Mutational analysis of a minibinder against a bacterial protein-tyrosine-phosphatase

The target was a protein-tyrosine-phosphatase from unclassified Betaproteobacteria, possibly a single domain of a larger protein. Its binding site consisted mostly of loops, with a mixture of aromatic, aliphatic and charged side chains.

Target sequence: MHRVLFVCTGNIFRSLTAEHALRRALNGRSGVHVSSAGTADYPYVVRPNVRDYLRAKGFDVGGHQRRTLTREILEESHLVIAMSTDHHAHILERYGLAVPLFLEASGDGAAALPDIEEAVLDYQTNPAAVDAHVHATIDRIIALASRLAGRLDALLNRDSIVRSA

Starting sequence of the 76-residue minibinder: QFSFDWDELTDSVQSSEEDREEFLRAFKYDVLGRLPESIDLSDLSDEELRILQIYVDAAKEKGMTLREAAKPLAKI

The predicted pose of the binder on its target:
């Protein structure tokens, strides 16, 4: 059993989406378990706009229970993928592991998937732009997860993916 | 039946009236993506009130003031 872990801040947006998108792209493939976690130790709730768009894309996240990243979760994982550079930095600083970025693992050259307030400077006065960012981010993660599914064996065969504590 | 009492909910969390207003403003901005035209609860649905309750309960469980708890709401 190979375990794939996606990491973002809250585990209610980017890593949640990547978990569901890769699981769907694997289409019942045996021997792979996909999960997600968040770097923040805070009980975030999946926002209605994220939940509603994921449902429109065929993902039911109503039962999602976000979880805080721990050393144990990392040690159980064979492939750990950071959704953006701040998650990569957190894992490196806190746990001593250098893990690939989602865009790198998926074969894209871009380094980051920004959170809402990083991408939409006027987010508090522009709910339409916030929704557009949420939808575009979800759509992009779904497309990249399909590419990642095709690269997964190469990534799992690398000898530097995850280290024991 | 869902019931919601803001004053009762926030009584168990260290907060001034200003802190309660700031938290509700941050919740409306950061979680709901709304312009907080007012600091009352009249524009919130039952689902939104349940989410608000979860975040105030989180502040209590973490031993945070409401002022401190307003800061993480923008991250996801």
């Amino acid at each position: 059993m190979h375990r794939v872990l996606f990491v973002c801040t809250g585990n209610i947006f980017r890593s949640l989406t990547a978990e569901h998108a890769l699981r769907r792209a694997l289409n019942g493939r045996s021997g792979v378990h996909v999960s997600s976690a968040g770097t923040a130790d805070y009980p975030y709730v999946v926002r209605p706009n994220v939940r509603d768009y994921l449902r429109a894309k065929g993902f039911d996240v109503g039962g999602h229970q976000r979880r805080t990243l721990t050393r144990e979760i990392l040690e159980e994982s064979h492939l750990v993928i950071a959704m953006s550079t701040d998650h990569h930095a957190h894992i490196l600083e806190r746990y001593g592991l250098a893990v690939p970025l989602f865009l790198e693992a998926s074969g894209d050259g871009a380094a980051a998937l920004p959170d809402i307030e990083e991408a939409v400077l006027d987010y508090q006065t522009n709910p339409a732009a916030v929704d557009a960012h949420v939808h575009a981010t979800i759509d992009r993660i779904i497309a990249l997860a399909s590419r990642l599914a095709g690269r997964l064996d190469a990534l799992l065969n690398r000898d530097s993916i995850v280290r024991s504590a | 039946q869902f019931s919601f009492d803001w004053d009762e909910l926030t009584d168990s969390v260290q907060s001034s009236e200003e802190d309660r207003e700031e938290f509700l403003r941050a919740f409306k901005y950061d979680v709901l993506g709304r312009l907080p035209e007012s600091i009352d609860l009249s524009d919130l649905s039952d689902e939104e009130l349940r989410i608000l309750q979860i975040y105030v309960d989180a502040a209590k469980e973490k031993g945070m003031t409401l002022r401190e708890a307003a800061k993480p709401l923008a991250k996801i």

All structures and binding outcomes described here were computed by a predictive model, and none was measured.

In the starting complex, binder helices 3 and 4 lay against target loop D41–R47, helix 2 approached target Q124, and the C-terminal tail reached target T9–F13 and D115–E117. Each variant was compared with the template, meaning the best design up to that point. Mutations always refer to the binder.

1. K75R, in the tail, was predicted to leave binding about the same. The lysine had rested against target T9 and formed a salt bridge with target E117, whereas arginine only grazed target T9, Y44 and R47. That salt bridge therefore appeared dispensable. The starting design remained the template.

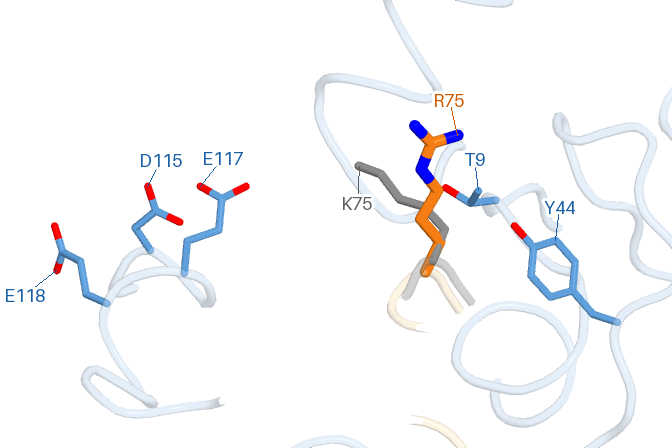
Close-up of K75R, with the old side chain in gray, the new one in orange and target T9, Y44, D115, E117 and E118 in blue. In every panel, a dashed line is a polar contact in that particular model; the discussion ignores those that don't recur across predictions.

2. L73A, in helix 4, ranked lower and was discarded. The leucine had hydrogen-bonded to target R47 through its backbone, and the variant could not be placed confidently on the target. Alanine has the same backbone, so this contact did not explain the result; the larger side chain may have helped hold helix 4 in position.

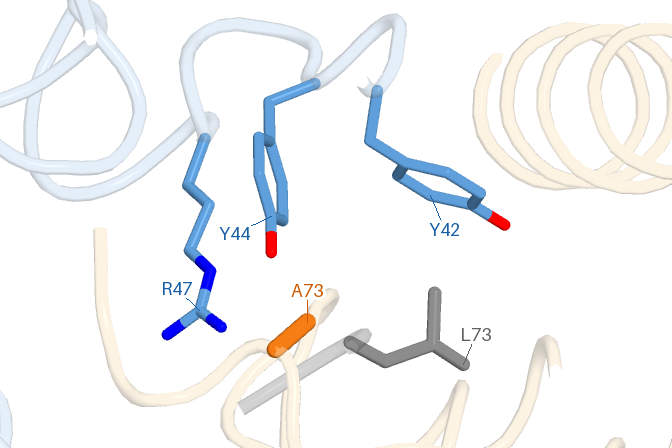
L73A beside target Y42, Y44 and R47.

3. L35F, in the loop after helix 2, and L73F together ranked about level with the template. Binder F35 kept the contact with target T125 and added target P127, while F73 preserved the backbone bond to target R47. Small gains and losses elsewhere may have offset each other. A bulky residue at position 73 seemed tolerated, but neither mutation was kept.

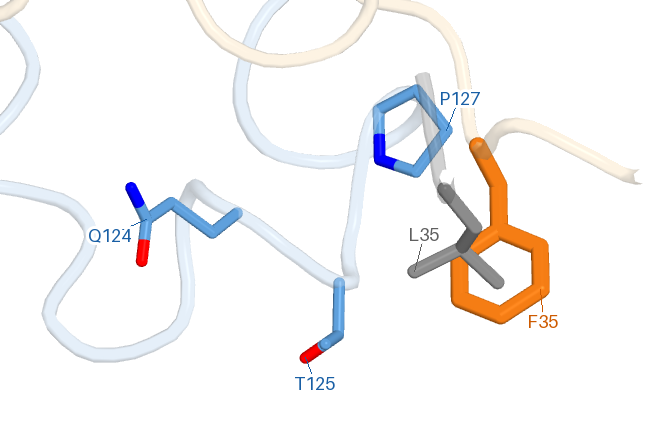
L35F with target Q124, T125 and P127.

4. Y55N, in helix 3, was predicted to impair binding and was dropped. The tyrosine had nestled against target Y42, Y44 and V45 and hydrogen-bonded to the V45 backbone. No reliable arrangement emerged with asparagine, which was probably too short to supply either the packing or that bond.

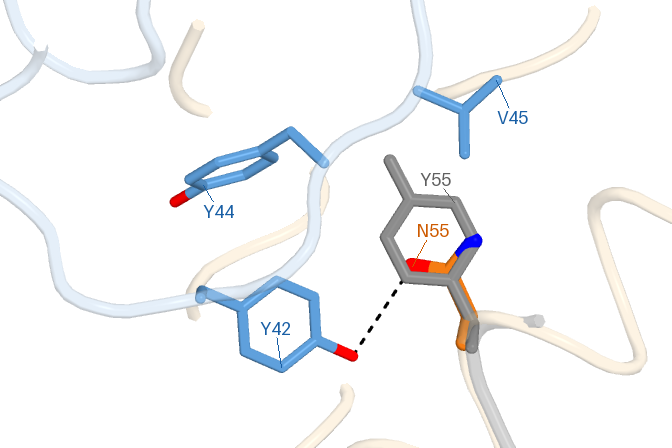
Y55N next to target Y42, Y44 and V45.

5. With K62H in helix 3, the binder was predicted to bind more weakly, and the template stood. The lysine had engaged target D41 through packing, a salt bridge and a hydrogen bond to its backbone. The variant's placement was uncertain. Histidine is shorter and mostly neutral, so it was likely a poorer partner for the aspartate.

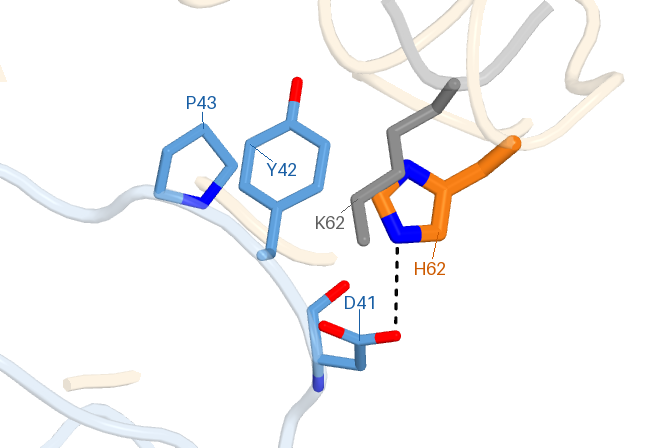
K62H near target D41, Y42 and P43.

6. I51F, also in helix 3, made little difference to predicted binding. Phenylalanine retained the isoleucine's contact with target V45 and extended to target P48, while binder K62 shifted its packing from target D41 to Y42. This nonpolar patch had room for a ring, but the mutation was not adopted.

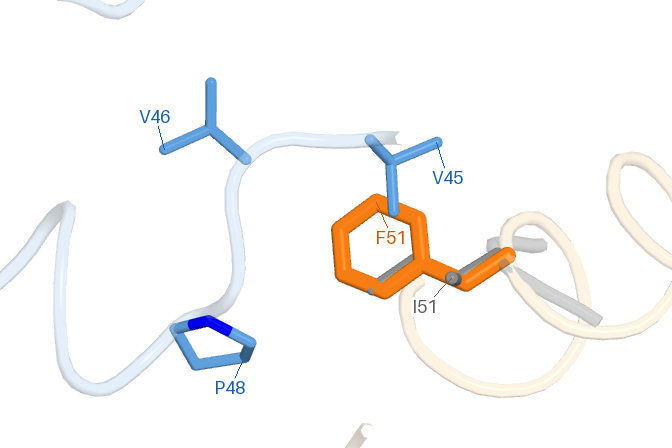
I51F with target V45, V46 and P48.

7. Y55Q ranked lower than the template and was set aside. The model gave no dependable complex in place of the one in which tyrosine met target Y42, Y44 and V45. Glutamine reaches farther than asparagine yet also fell short, suggesting that a polar amide could not substitute for the aromatic ring and its hydroxyl.

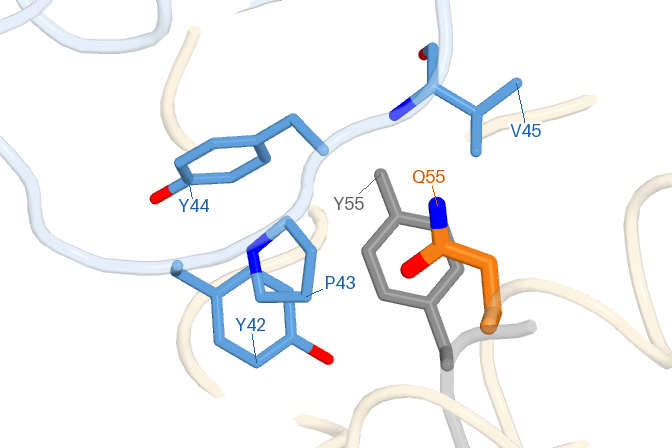
Y55Q alongside target Y42, P43, Y44 and V45.

8. Y29I, in helix 2, was predicted to improve binding. Both side chains leaned on target Q124, and no other contact changed, so the contacts did not account for the gain. This variant became the template.

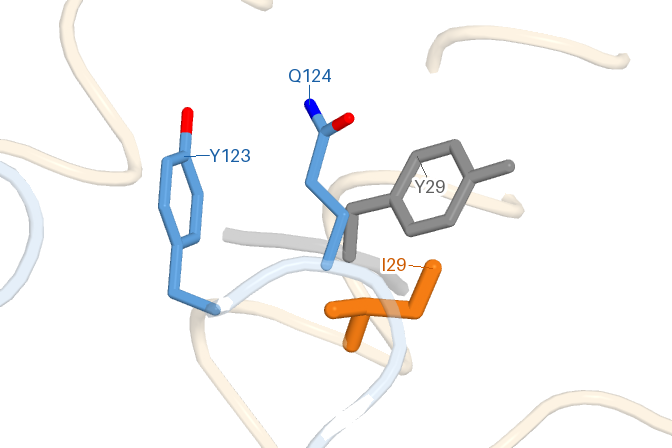
Y29I beside target Y123 and Q124.

9. D30L, at the next position in helix 2, left the ranking essentially unchanged. The aspartate's backbone hydrogen bond to target R47 gave way to leucine packing against target Y123 and V130. Binder V31 also gained contact with target R47, and binder K75 lost contact with target T9. The new hydrophobic packing may have only balanced the losses. The template was retained.

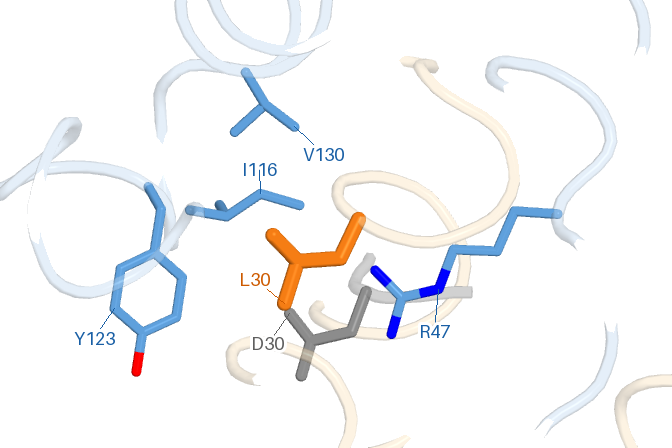
D30L among target R47, I116, Y123 and V130.

10. Combining D30L with I51F was predicted to strengthen binding. Here binder L30 kept the backbone bond to target R47 while contacting target Y123, and binder F51 spanned target V45 and P48. Binder I29, V31 and I54 gained contacts with target P127, R47 and P43, respectively, although binder L35 left target T125. Neither mutation had helped singly, so the added nonpolar surfaces may have acted together, with the caveat that I51F had been tested alone only without Y29I. Both were carried forward.

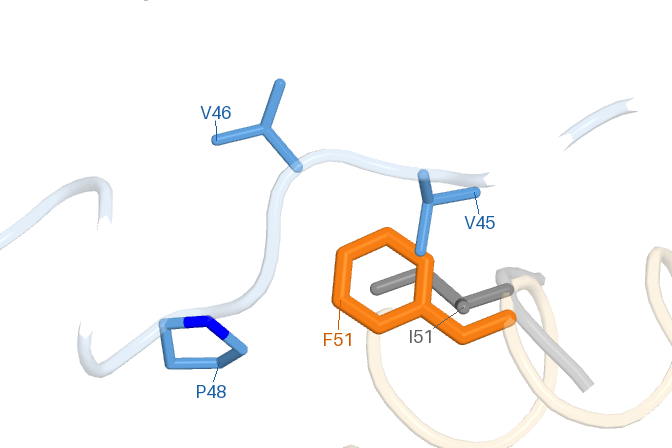
I51F shown against target V45, V46 and P48.

11. P72D, in helix 4, ranked far lower and was rejected. The proline had lain against target Y42 and Y44, with a backbone hydrogen bond to Y44, whereas aspartate only brushed Y42. Helix 3 was also affected: binder I54 lost contact with target V45, and binder Y55 lost its packing against target Y42 and its bond to the V45 backbone. A short, charged side chain probably suited this aromatic surface poorly, since burying a carboxylate is costly.

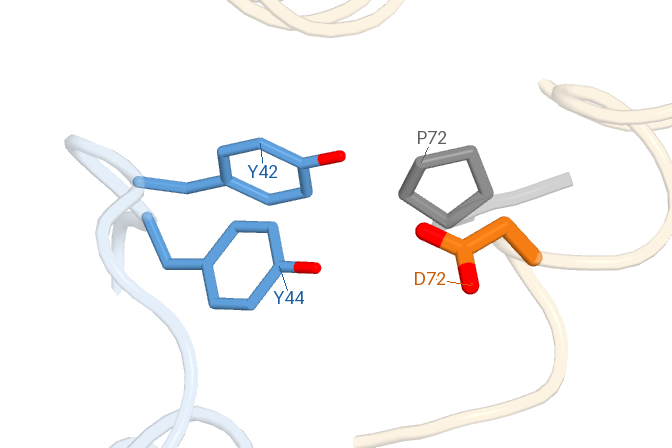
P72D with target Y42 and Y44.

12. The P72H variant was predicted to bind more tightly. Histidine maintained the packing against target Y42 and Y44 and hydrogen-bonded to Y44 through its side chain, where proline had used its backbone. Binder Y55 added a backbone bond to target Y42, and binder M64 settled against the same tyrosine, while binder I29, V31 and A74 lost contacts. A largely neutral ring capable of hydrogen bonding plausibly matched the tyrosines better than proline or aspartate did. P72H entered the template.

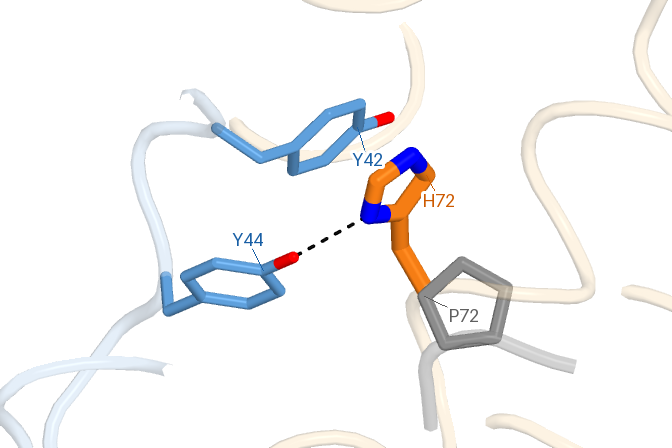
P72H with target Y42 and Y44.

13. V31I, in helix 2, together with Y55M was predicted to weaken binding greatly, and neither was kept. Binder I31 pressed against target R47, which valine had only skimmed. M55 retained the backbone bond to target Y42 but lost all of the tyrosine's side-chain contacts, and the salt bridge from binder E47 to target R51 disappeared. The earlier results at position 55 made Y55M the likelier cause, although it was not tested alone.

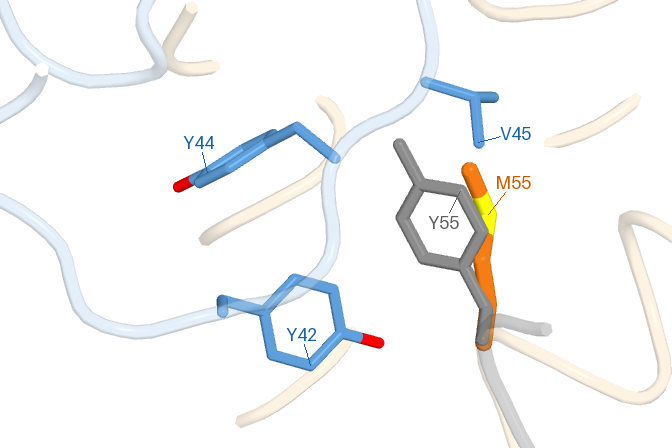
Y55M near target Y42, Y44 and V45.

14. A variant carrying D57E and K62R in helix 3 and I76S at the C terminus ranked higher. Position 57 had no persistent target contact before or after, and R62 reproduced the lysine's interactions with target D41 and Y42. S76 gave up packing against target R47 and I116, kept its contacts with target G10, I12 and F13, and hydrogen-bonded to target D115 through both backbone and side chain. A small hydroxyl-bearing residue may have suited that acidic neighbor, but the gain could not be assigned to one mutation. All three joined the template.

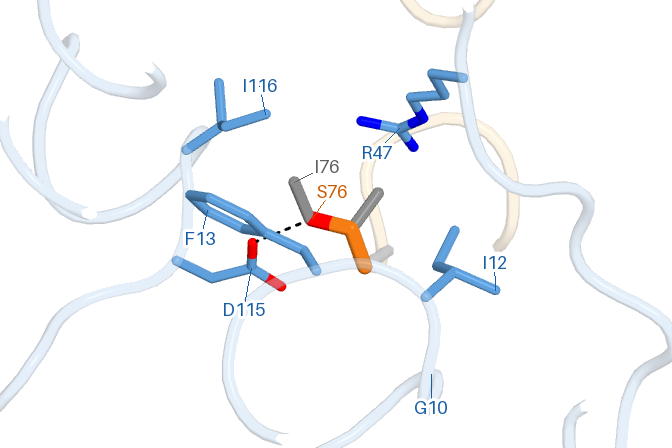
I76S among target G10, I12, F13, R47, D115 and I116.

15. L35A, combined with E47Y and A59F in helix 3, was predicted to impair binding severely. Binder A35 no longer reached target T125 and P127, and binder Y47 made no lasting contact in place of the salt bridge to target R51. F59 leaned on target Y42 but lost the alanine's backbone bond to it. Binder F51, I54 and Y55 also lost contacts, despite gains along helix 2. Lost packing, lost charge pairing or crowding near target Y42 could each have contributed. The template was unchanged.

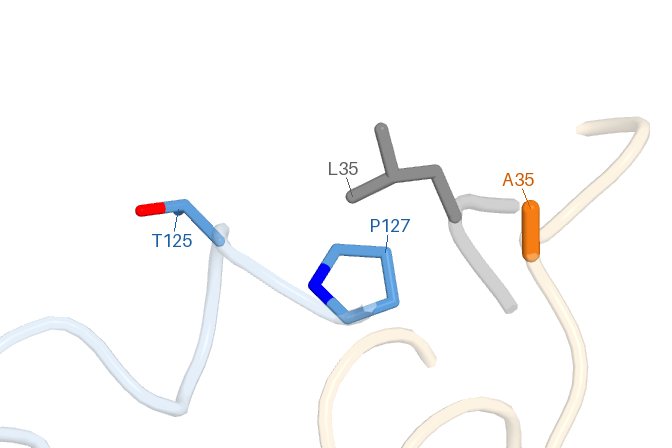
L35A beside target T125 and P127.

16. With F51V, Y55L and R62Q, all in helix 3, the binder was predicted to bind much more weakly. Binder V51 scarcely reached target V45 and lost P48. L55 contacted target Y42 and P43 but no longer engaged Y44 or V45, and Q62 kept the bond to the target D41 backbone without the salt bridge. The pairing of binder E47 with target R51 was lost as well. Smaller side chains and the missing charge probably loosened the helix against the target, though their effects were not separated. The variant was discarded.

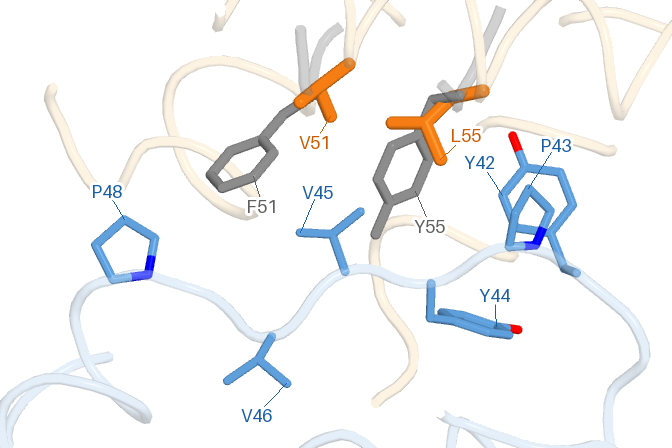
Y55L and F51V with target Y42, P43, Y44, V45, V46 and P48.

The best design overall was variant 14, which carried Y29I, D30L, I51F, D57E, K62R, P72H and I76S. It ranked far higher than the starting design, and its interface was predicted with confidence.

Final sequence: QFSFDWDELTDSVQSSEEDREEFLRAFKILVLGRLPESIDLSDLSDEELRFLQIYVEAAKERGMTLREAAKHLAKS

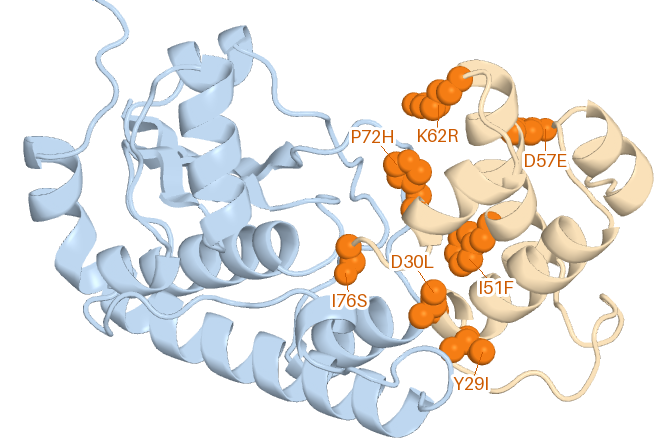
The whole final complex, with the target in pale blue, the binder in pale orange and the side chains that differ from the start as orange spheres.

Overall, the predictions favored a binder anchored on target loop D41–R47. They preferred tyrosine at binder position 55, covering target Y42, Y44 and V45 and bonding to the V45 backbone, and histidine at position 72 against the same tyrosines. Position 62 suited a long, positively charged residue facing target D41, and position 73 a large hydrophobic one. Around this core, the predictions favored isoleucine at binder position 29 and the pairing of leucine at 30 with phenylalanine at 51, facing target Y123 and P48, respectively. Serine at 76 near target D115, and the retention of binder L35, E47 and A59, were supported only by combined mutations. The predictions argued against replacing binder Y55 with an amide or, less directly, a nonaromatic hydrophobic residue, and against removing the charge at 62, placing aspartate at 72 or shortening 73 to alanine.